# Shaping a minibinder against uridylate kinase

The surface this binder covers on uridylate kinase from Thermoplasmata combines helices bearing charged side chains with loops rich in glycine and aspartate. The 75-residue minibinder meets it with a sheet of strands, a helix and nearby loops.

Target sequence: MKKIVISLGGSILVRGEDDSGYLRALRELLTSFPGEYRFIIITGGGPTAREYIAHGRDLGSDEATLDWIGIAASRLNAWLVISAIGPSCYPRPAEDIEEALSASSSFRFVVGGGTHPGHTTDTVSALIAERWKASAFLNLTAVPGAFTDDPTVNEEATRIDRMTSSRLLKLVSGTDKGAGSHSVMDPLAANILHRARLPTYILHGRDLGSVASCMRGEPFQGTVIEPDGG

Starting binder: GREYNLYSEEDVAEIFEILQAAIEEEFPGAEVLGFYLQDDDRLYAYFEDADGQLWVAITDFNNLDNPQLFTVPLN

Predicted complex (target, then binder):
Amino acid sequence: MKKIVISLGGSILVRGEDDSGYLRALRELLTSFPGEYRFIIITGGGPTAREYIAHGRDLGSDEATLDWIGIAASRLNAWLVISAIGPSCYPRPAEDIEEALSASSSFRFVVGGGTHPGHTTDTVSALIAERWKASAFLNLTAVPGAFTDDPTVNEEATRIDRMTSSRLLKLVSGTDKGAGSHSVMDPLAANILHRARLPTYILHGRDLGSVASCMRGEPFQGTVIEPDGG
Amino acid sequence: GREYNLYSEEDVAEIFEILQAAIEEEFPGAEVLGFYLQDDDRLYAYFEDADGQLWVAITDFNNLDNPQLFTVPLN
Repeated sequence: MKKIVISLGGSILVRGEDDSGYLRALRELLTSFPGEYRFIIITGGGPTAREYIAHGRDLGSDEATLDWIGIAASRLNAWLVISAIGPSCYPRPAEDIEEALSASSSFRFVVGGGTHPGHTTDTVSALIAERWKASAFLNLTAVPGAFTDDPTVNEEATRIDRMTSSRLLKLVSGTDKGAGSHSVMDPLAANILHRARLPTYILHGRDLGSVASCMRGEPFQGTVIEPDGG
Repeated sequence: GREYNLYSEEDVAEIFEILQAAIEEEFPGAEVLGFYLQDDDRLYAYFEDADGQLWVAITDFNNLDNPQLFTVPLN
């Protein structure tokens, strides 16, 4: 059994252009793999969360309420993935880790969003992967890996093709002189993946060719995080 | 407020100093361990208090001149 946890960035699945076409292509890709491949997918909030959080902030909401708004948006995005996958998917967004793990025994696909304030969807995904004893953790984000500089404004930015999980943790925690990618992965998620010795892959979520290659253990455009916990 | 480049060691160090000062005001002796920026908007700062308890502080990345923190314990 191959257990794959996917942290799917909200800006990947809802960006305002051909979003349902992307979700159909994602479904076709994931379902093309053998039935022994099982998936838990956690969706982020993306642009939907940003828009509603901005309104909530303007109306005077506190940060706890803003986190709940982000959670709600992430679950709305989870509904879109559930709709795309269809009957082989658990028919509602899992609302906590225990629900996701329980549903995974009966459904090939389980989708969820955030759980409660203070936890990013990367952290939720990492906790699930640890508890589920996943074979791999895929972080599908808006950039094709971890970079030495911002690749959206610096054409000379270099992708880091491979690093250890201890190196990633130092980089995201700000304890190393290397350029910090403090928006690549939150330090709590990185810590969980490190202690659980989970093979981790960071890649652009719209590059479905790389997603397929990554799942097959083939070369792809992205960053490989090799576990070295303990 | 100013704009920060998270790939700049100087800017990252400045963010750490701001977070450390703000968190220590409520949690004397706390140590900031790292932070994460979500969606260019929400800044999650992970810290350890004087008793060794782990926490997350959440604040508006776009208002670091006067940070308002929401803190949640990590268990």

Each step makes one mutation in the parent, the best design so far. All structures and binding effects here are computed estimates that await experimental confirmation.

## 1. Tyr36 to arginine

Problem: Binder Tyr36, on the first strand, rests against target Thr120, Ser183, Met185 and Asp186. Does arginine in its place improve binding?

Solution: No, predicted binding worsens. Arginine forms a salt bridge with target Asp122 but leaves Thr120 and Ser183, and binder Leu37 loses its backbone hydrogen bond to target His182. The charge pair probably cannot replace the ring's fit.

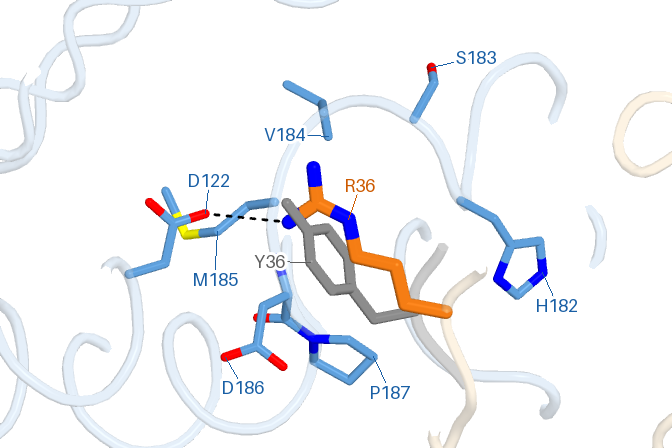
Arginine (orange) in place of Tyr36 (gray), with target residues including Asp122, Met185 and Asp186 in blue. Dashes in these pictures mark polar contacts in a single prediction; the description keeps to bonds found in a majority of the models.

## 2. Phe16 to leucine

Problem: Binder Phe16, on the first helix, touches target Gly174 and His182. Does leucine in its place make a better binder?

Solution: No, it is predicted to be no different. Leucine makes no steady contact with the target, suggesting that the ring contributes little.

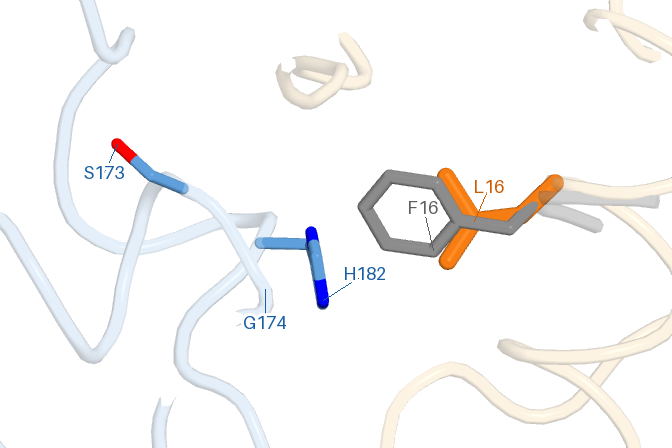
Leucine in place of Phe16, with target Gly174 and His182.

## 3. Tyr44 to arginine

Problem: Binder Tyr44, on the second strand, hydrogen-bonds to target Asp67 and lies against Thr120. Which way does arginine in its place shift affinity?

Solution: Neither way; predicted affinity holds. Arginine keeps both partners, with a salt bridge to Asp67 apparently standing in for the hydrogen bond.

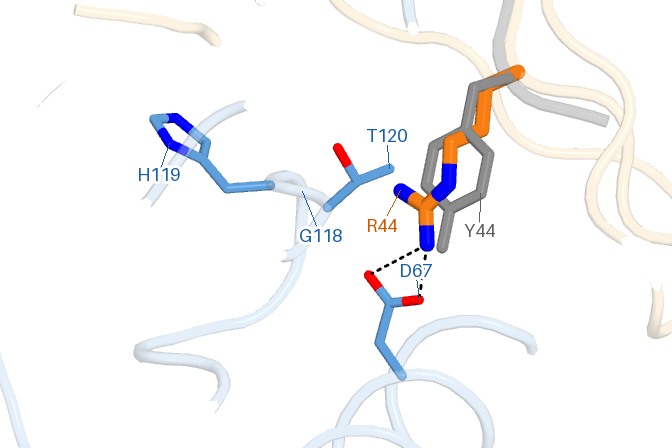
Arginine in place of Tyr44, with target Asp67 and Thr120.

## 4. Tyr7 to lysine

Problem: Binder loop residue Tyr7 covers target Thr148, Asp149, Asp150 and Ala179. What's the verdict on lysine in its place?

Solution: Neutral, with computed binding about the same. Lysine pairs with both aspartates, which may offset the lost ring packing and the binder's reduced contact with target His182.

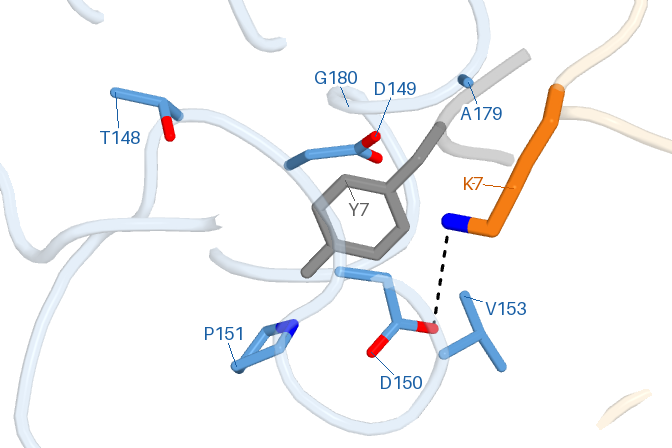
Lysine in place of Tyr7, with target Asp149 and Asp150.

## 5. Gln38 to phenylalanine

Problem: Binder Gln38, on the first strand, grazes target Thr120 and Thr121. Does phenylalanine in its place improve binding?

Solution: No, modelled binding weakens. The ring settles against Thr120, but binder Leu37 loses its backbone bond to target His182. The added bulk may displace the strand.

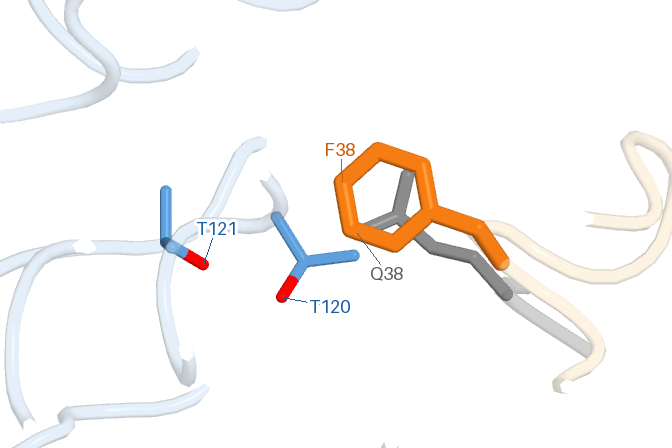
Phenylalanine in place of Gln38, with target Thr120 and Thr121.

## 6. Asp39 to asparagine

Problem: Binder loop residue Asp39 forms a salt bridge with target Arg50. Does asparagine in its place make a better binder?

Solution: No, the prediction is much the same. Asparagine, similar in size but uncharged, still leans on Arg50, so this salt bridge seems dispensable.

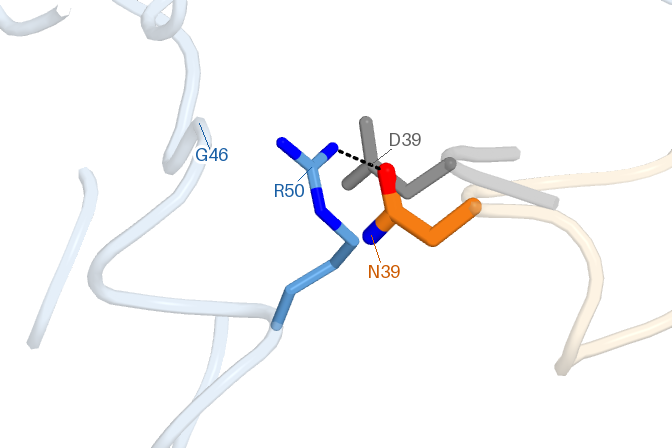
Asparagine in place of Asp39, with target Gly46 and Arg50.

## 7. Tyr44 to aspartate

Problem: The parent retains Tyr44, contacting target Asp67 and Thr120. In which direction does aspartate in its place move affinity?

Solution: Downward; affinity is expected to drop. The modelled complex is too uncertain to describe its contacts. Repulsion from Asp67 is plausible, since tyrosine and arginine can donate hydrogen bonds to it, whereas aspartate brings a like charge.

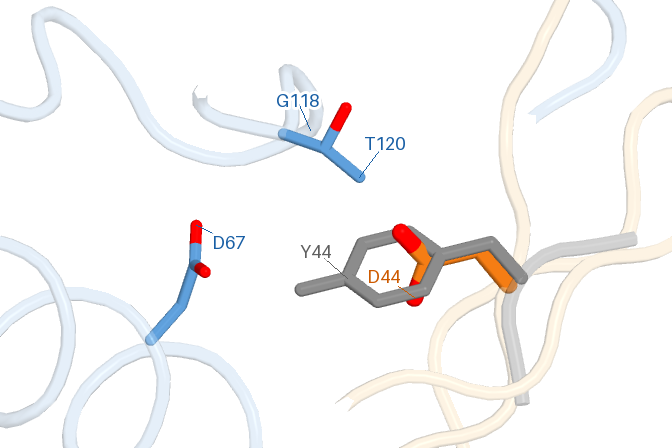
Aspartate in place of Tyr44, with target Asp67 and Thr120.

## 8. Leu33 to glycine

Problem: Binder Leu33, on the first strand, just brushes target Ser173. How does glycine in its place fare?

Solution: Predicted binding is essentially unchanged. The faint contact persists without a side chain, so leucine probably adds little.

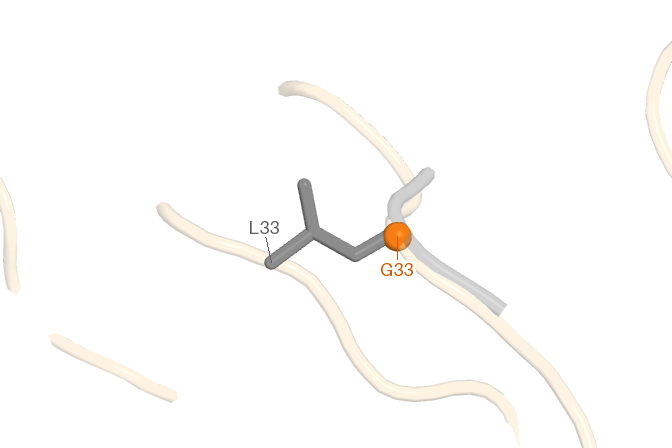
Glycine in place of Leu33, with no target residue close enough to draw.

## 9. Ile58 to asparagine

Problem: Binder Ile58, on the third strand, lightly touches target Glu63, Asp67 and Gly118. Does asparagine in its place improve binding?

Solution: No, computed binding is worse, despite a new hydrogen bond to Asp67. The contacts do not readily explain this; isoleucine may simply support the strand better.

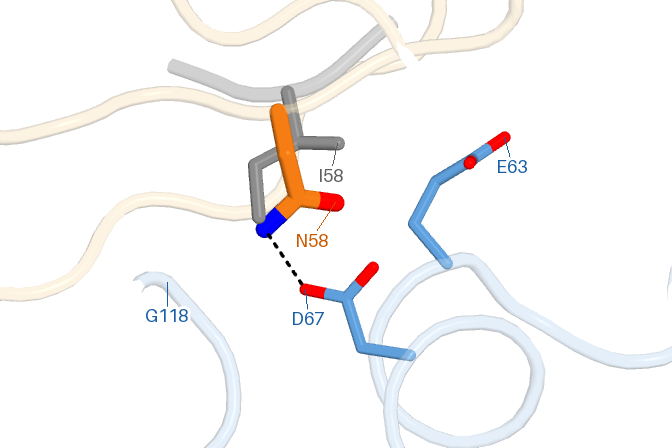
Asparagine in place of Ile58, with target Glu63, Asp67 and Gly118.

## 10. Gly34 to serine

Problem: Binder Gly34, on the first strand, scarcely reaches target Ser173 and Pro187. Does serine in its place make a better binder?

Solution: Yes, it is predicted to, and Ser34 joins the parent. Serine nestles against both residues, and binder Tyr36 also meets Pro187. The small side chain probably fills a gap and may steady the strand.

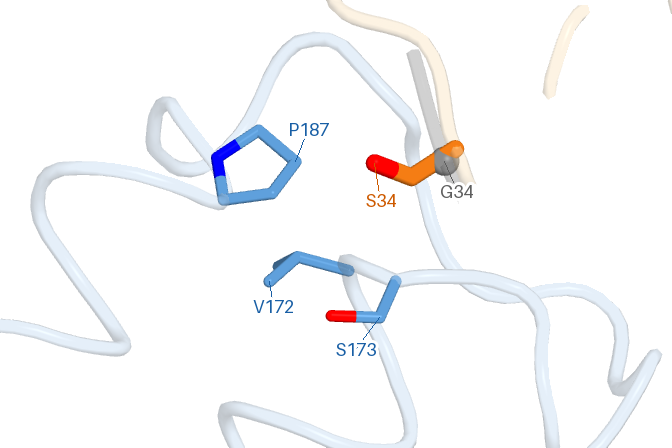
Serine in place of Gly34, with target Ser173 and Pro187.

## 11. Leu33 to arginine

Problem: In the new parent, Leu33 still skims target Ser173. Which way does arginine in its place shift affinity?

Solution: Neither way, by prediction. Arginine only grazes target Ser173 and Gly174, apparently finding no partner for its charge.

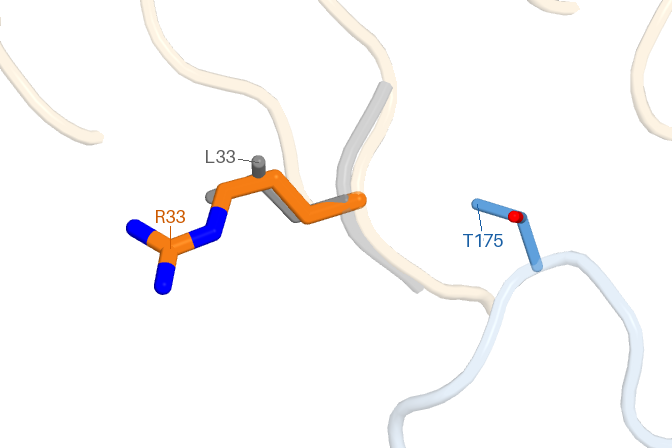
Arginine in place of Leu33, with target Thr175.

## 12. Asp39 to glutamate

Problem: In this parent, Asp39 has only slight contact with target Gly46 and Arg50. What's the verdict on glutamate in its place?

Solution: Favourable: predicted binding improves, and Glu39 is carried forward. It hydrogen-bonds to target Ser11 and the Gly46 backbone, while its own backbone bonds to Arg50. Binder Asp40 settles against target Ala49, Arg50 and Ile53, although binder Asp41 loses its salt bridge to target Arg57. Extra reach likely matters, since the shorter aspartate and asparagine perform alike.

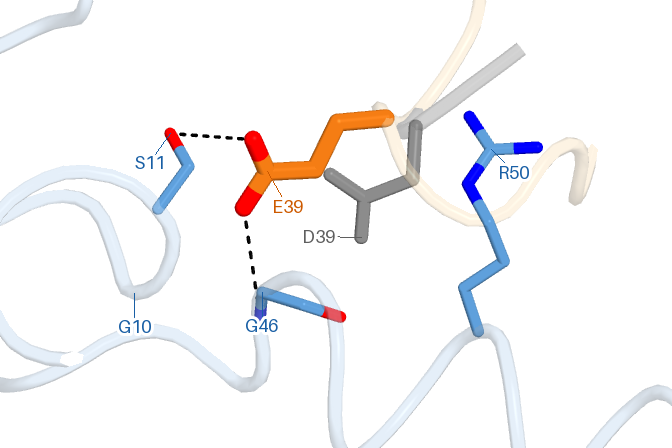
Glutamate in place of Asp39, with target Ser11, Gly46 and Arg50.

## 13. Leu33 to tyrosine

Problem: Binder Leu33 remains on the fringe of target Ser173. Does tyrosine in its place improve binding?

Solution: No, the computed effect is roughly neutral. The ring merely brushes target Ser173 and Gly174. Binder Ser34 gains a hydrogen bond to the target's Val172 backbone while binder Tyr46 loses one to Asp186, perhaps an even trade.

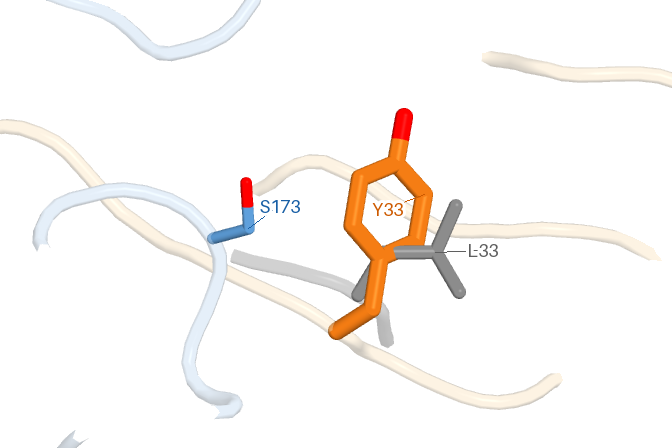
Tyrosine in place of Leu33, with target Ser173.

## 14. Val56 to phenylalanine

Problem: Binder Val56, on the third strand, sits against target Gly118. Does phenylalanine in its place make a better binder?

Solution: No, a far worse one is predicted. The ring still meets Gly118, but binder Phe70 and Leu74 lose contact with target Pro117 and Leu188, respectively. Its bulk probably wedges the surfaces apart.

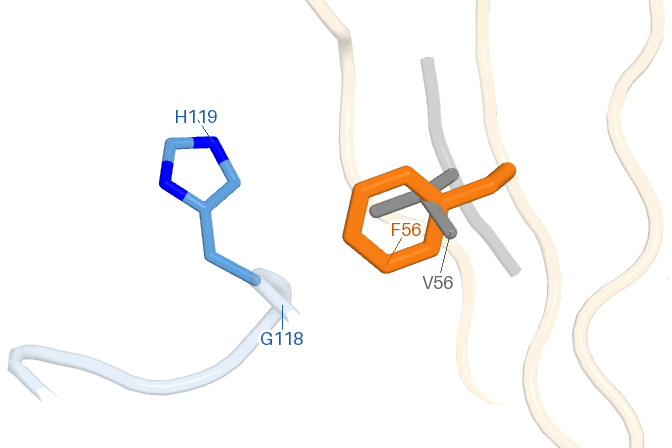
Phenylalanine in place of Val56, with target Gly118 and His119.

## 15. Gln68 to lysine

Problem: Binder loop residue Gln68 hardly contacts target Glu63. Where does lysine in its place take affinity?

Solution: Modelled affinity stays about level. Lysine forms no salt bridge with Glu63, perhaps because it sits too far out.

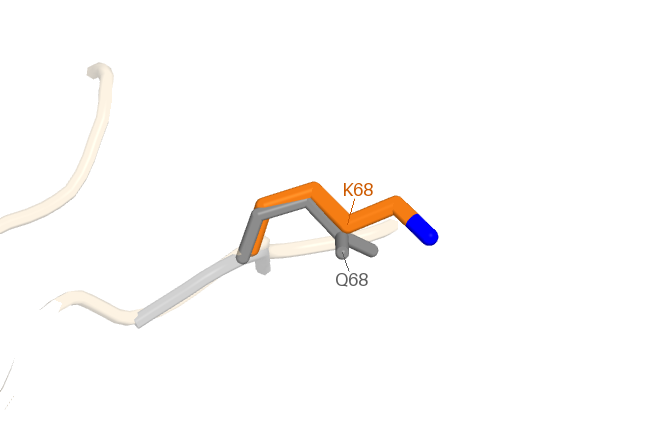
Lysine in place of Gln68, with no target residue close enough to draw.

## 16. Tyr7 to tryptophan

Problem: Binder Tyr7 now lies across target Asp149, Asp150, Ala179 and Gly180. What's the verdict on tryptophan in its place?

Solution: Favourable: computed binding improves, and Trp7 enters the parent. It keeps those contacts and adds target Phe147 and Pro151, while binder Leu6 gains a backbone hydrogen bond to Gly180. The broader ring likely spans these loops better than tyrosine or lysine.

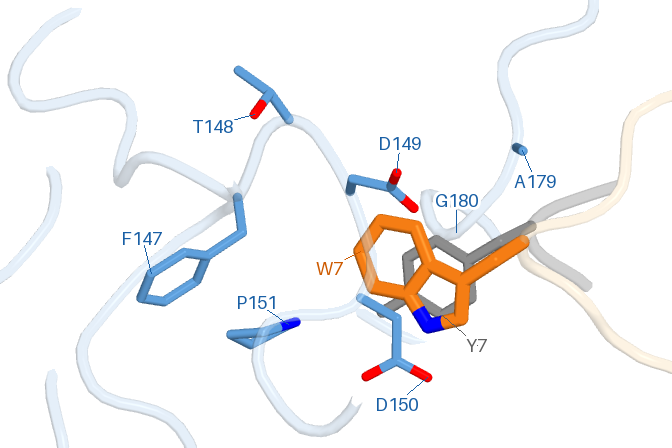
Tryptophan in place of Tyr7, with target Phe147, Pro151 and Gly180.

## 17. Tyr46 to lysine

Problem: Binder Tyr46, on the second strand, hydrogen-bonds to target Asp186 and rests on it, Pro187 and Leu188. Does lysine in its place improve binding?

Solution: No, predicted binding is far worse. Lysine holds no steady contact despite the nearby negative charge, and binder Ser34 and Val56 also lose packing. The ring appears to anchor this region.

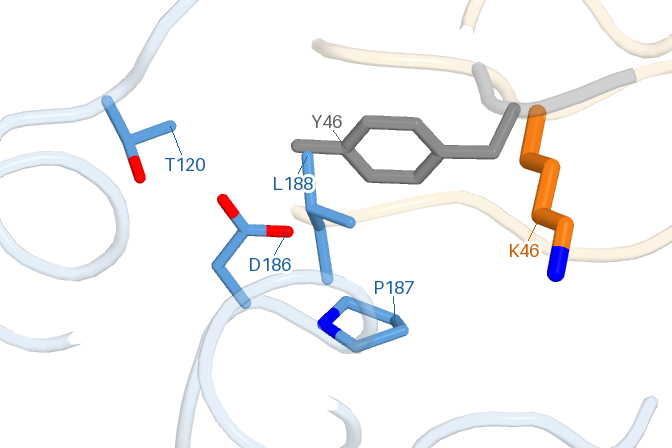
Lysine in place of Tyr46, with target Asp186, Pro187 and Leu188.

## 18. Leu37 to valine

Problem: Binder Leu37, on the first strand, bonds backbone to backbone with target His182. Does valine in its place make a better binder?

Solution: No, it is expected to bind about equally. The hydrogen bond survives, presumably because it needs only main-chain atoms.

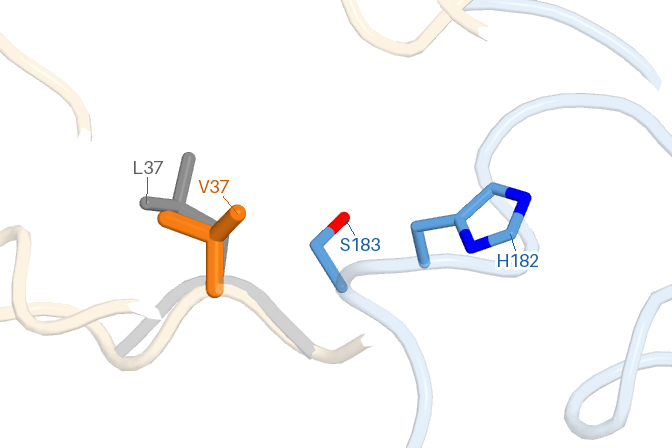
Valine in place of Leu37, with target His182 and Ser183.

## What this target wants

The best design carries Ser34, Glu39 and Trp7. It is predicted to bind far better than the start, with a confidently modelled interface.

Final binder: GREYNLWSEEDVAEIFEILQAAIEEEFPGAEVLSFYLQEDDRLYAYFEDADGQLWVAITDFNNLDNPQLFTVPLN

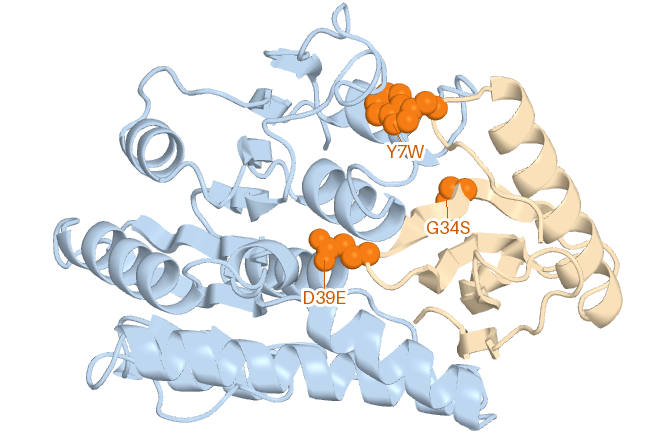
The final complex, with the target pale blue, the binder pale orange and the mutated side chains as orange spheres.

The predictions favour an aromatic centre, with binder Tyr36 and Tyr46 against the target around Asp186 and Pro187, and a broad ring at binder position 7 reaching target Phe147 and Pro151. They also favour a small serine at binder position 34, compact valine at 56, and glutamate at 39, long enough to reach target Ser11. Binder position 44 suits a hydrogen-bond donor for target Asp67, and the first strand's backbone pairing with target His182 appears worth preserving.

In the binder, the predictions argue against trading Tyr36 or Tyr46 for positive charges, placing bulky rings at 38 or 56, introducing aspartate at 44, or swapping Ile58 for asparagine. Positions 16, 33, 37 and 68 accept the mutations tried with little predicted effect.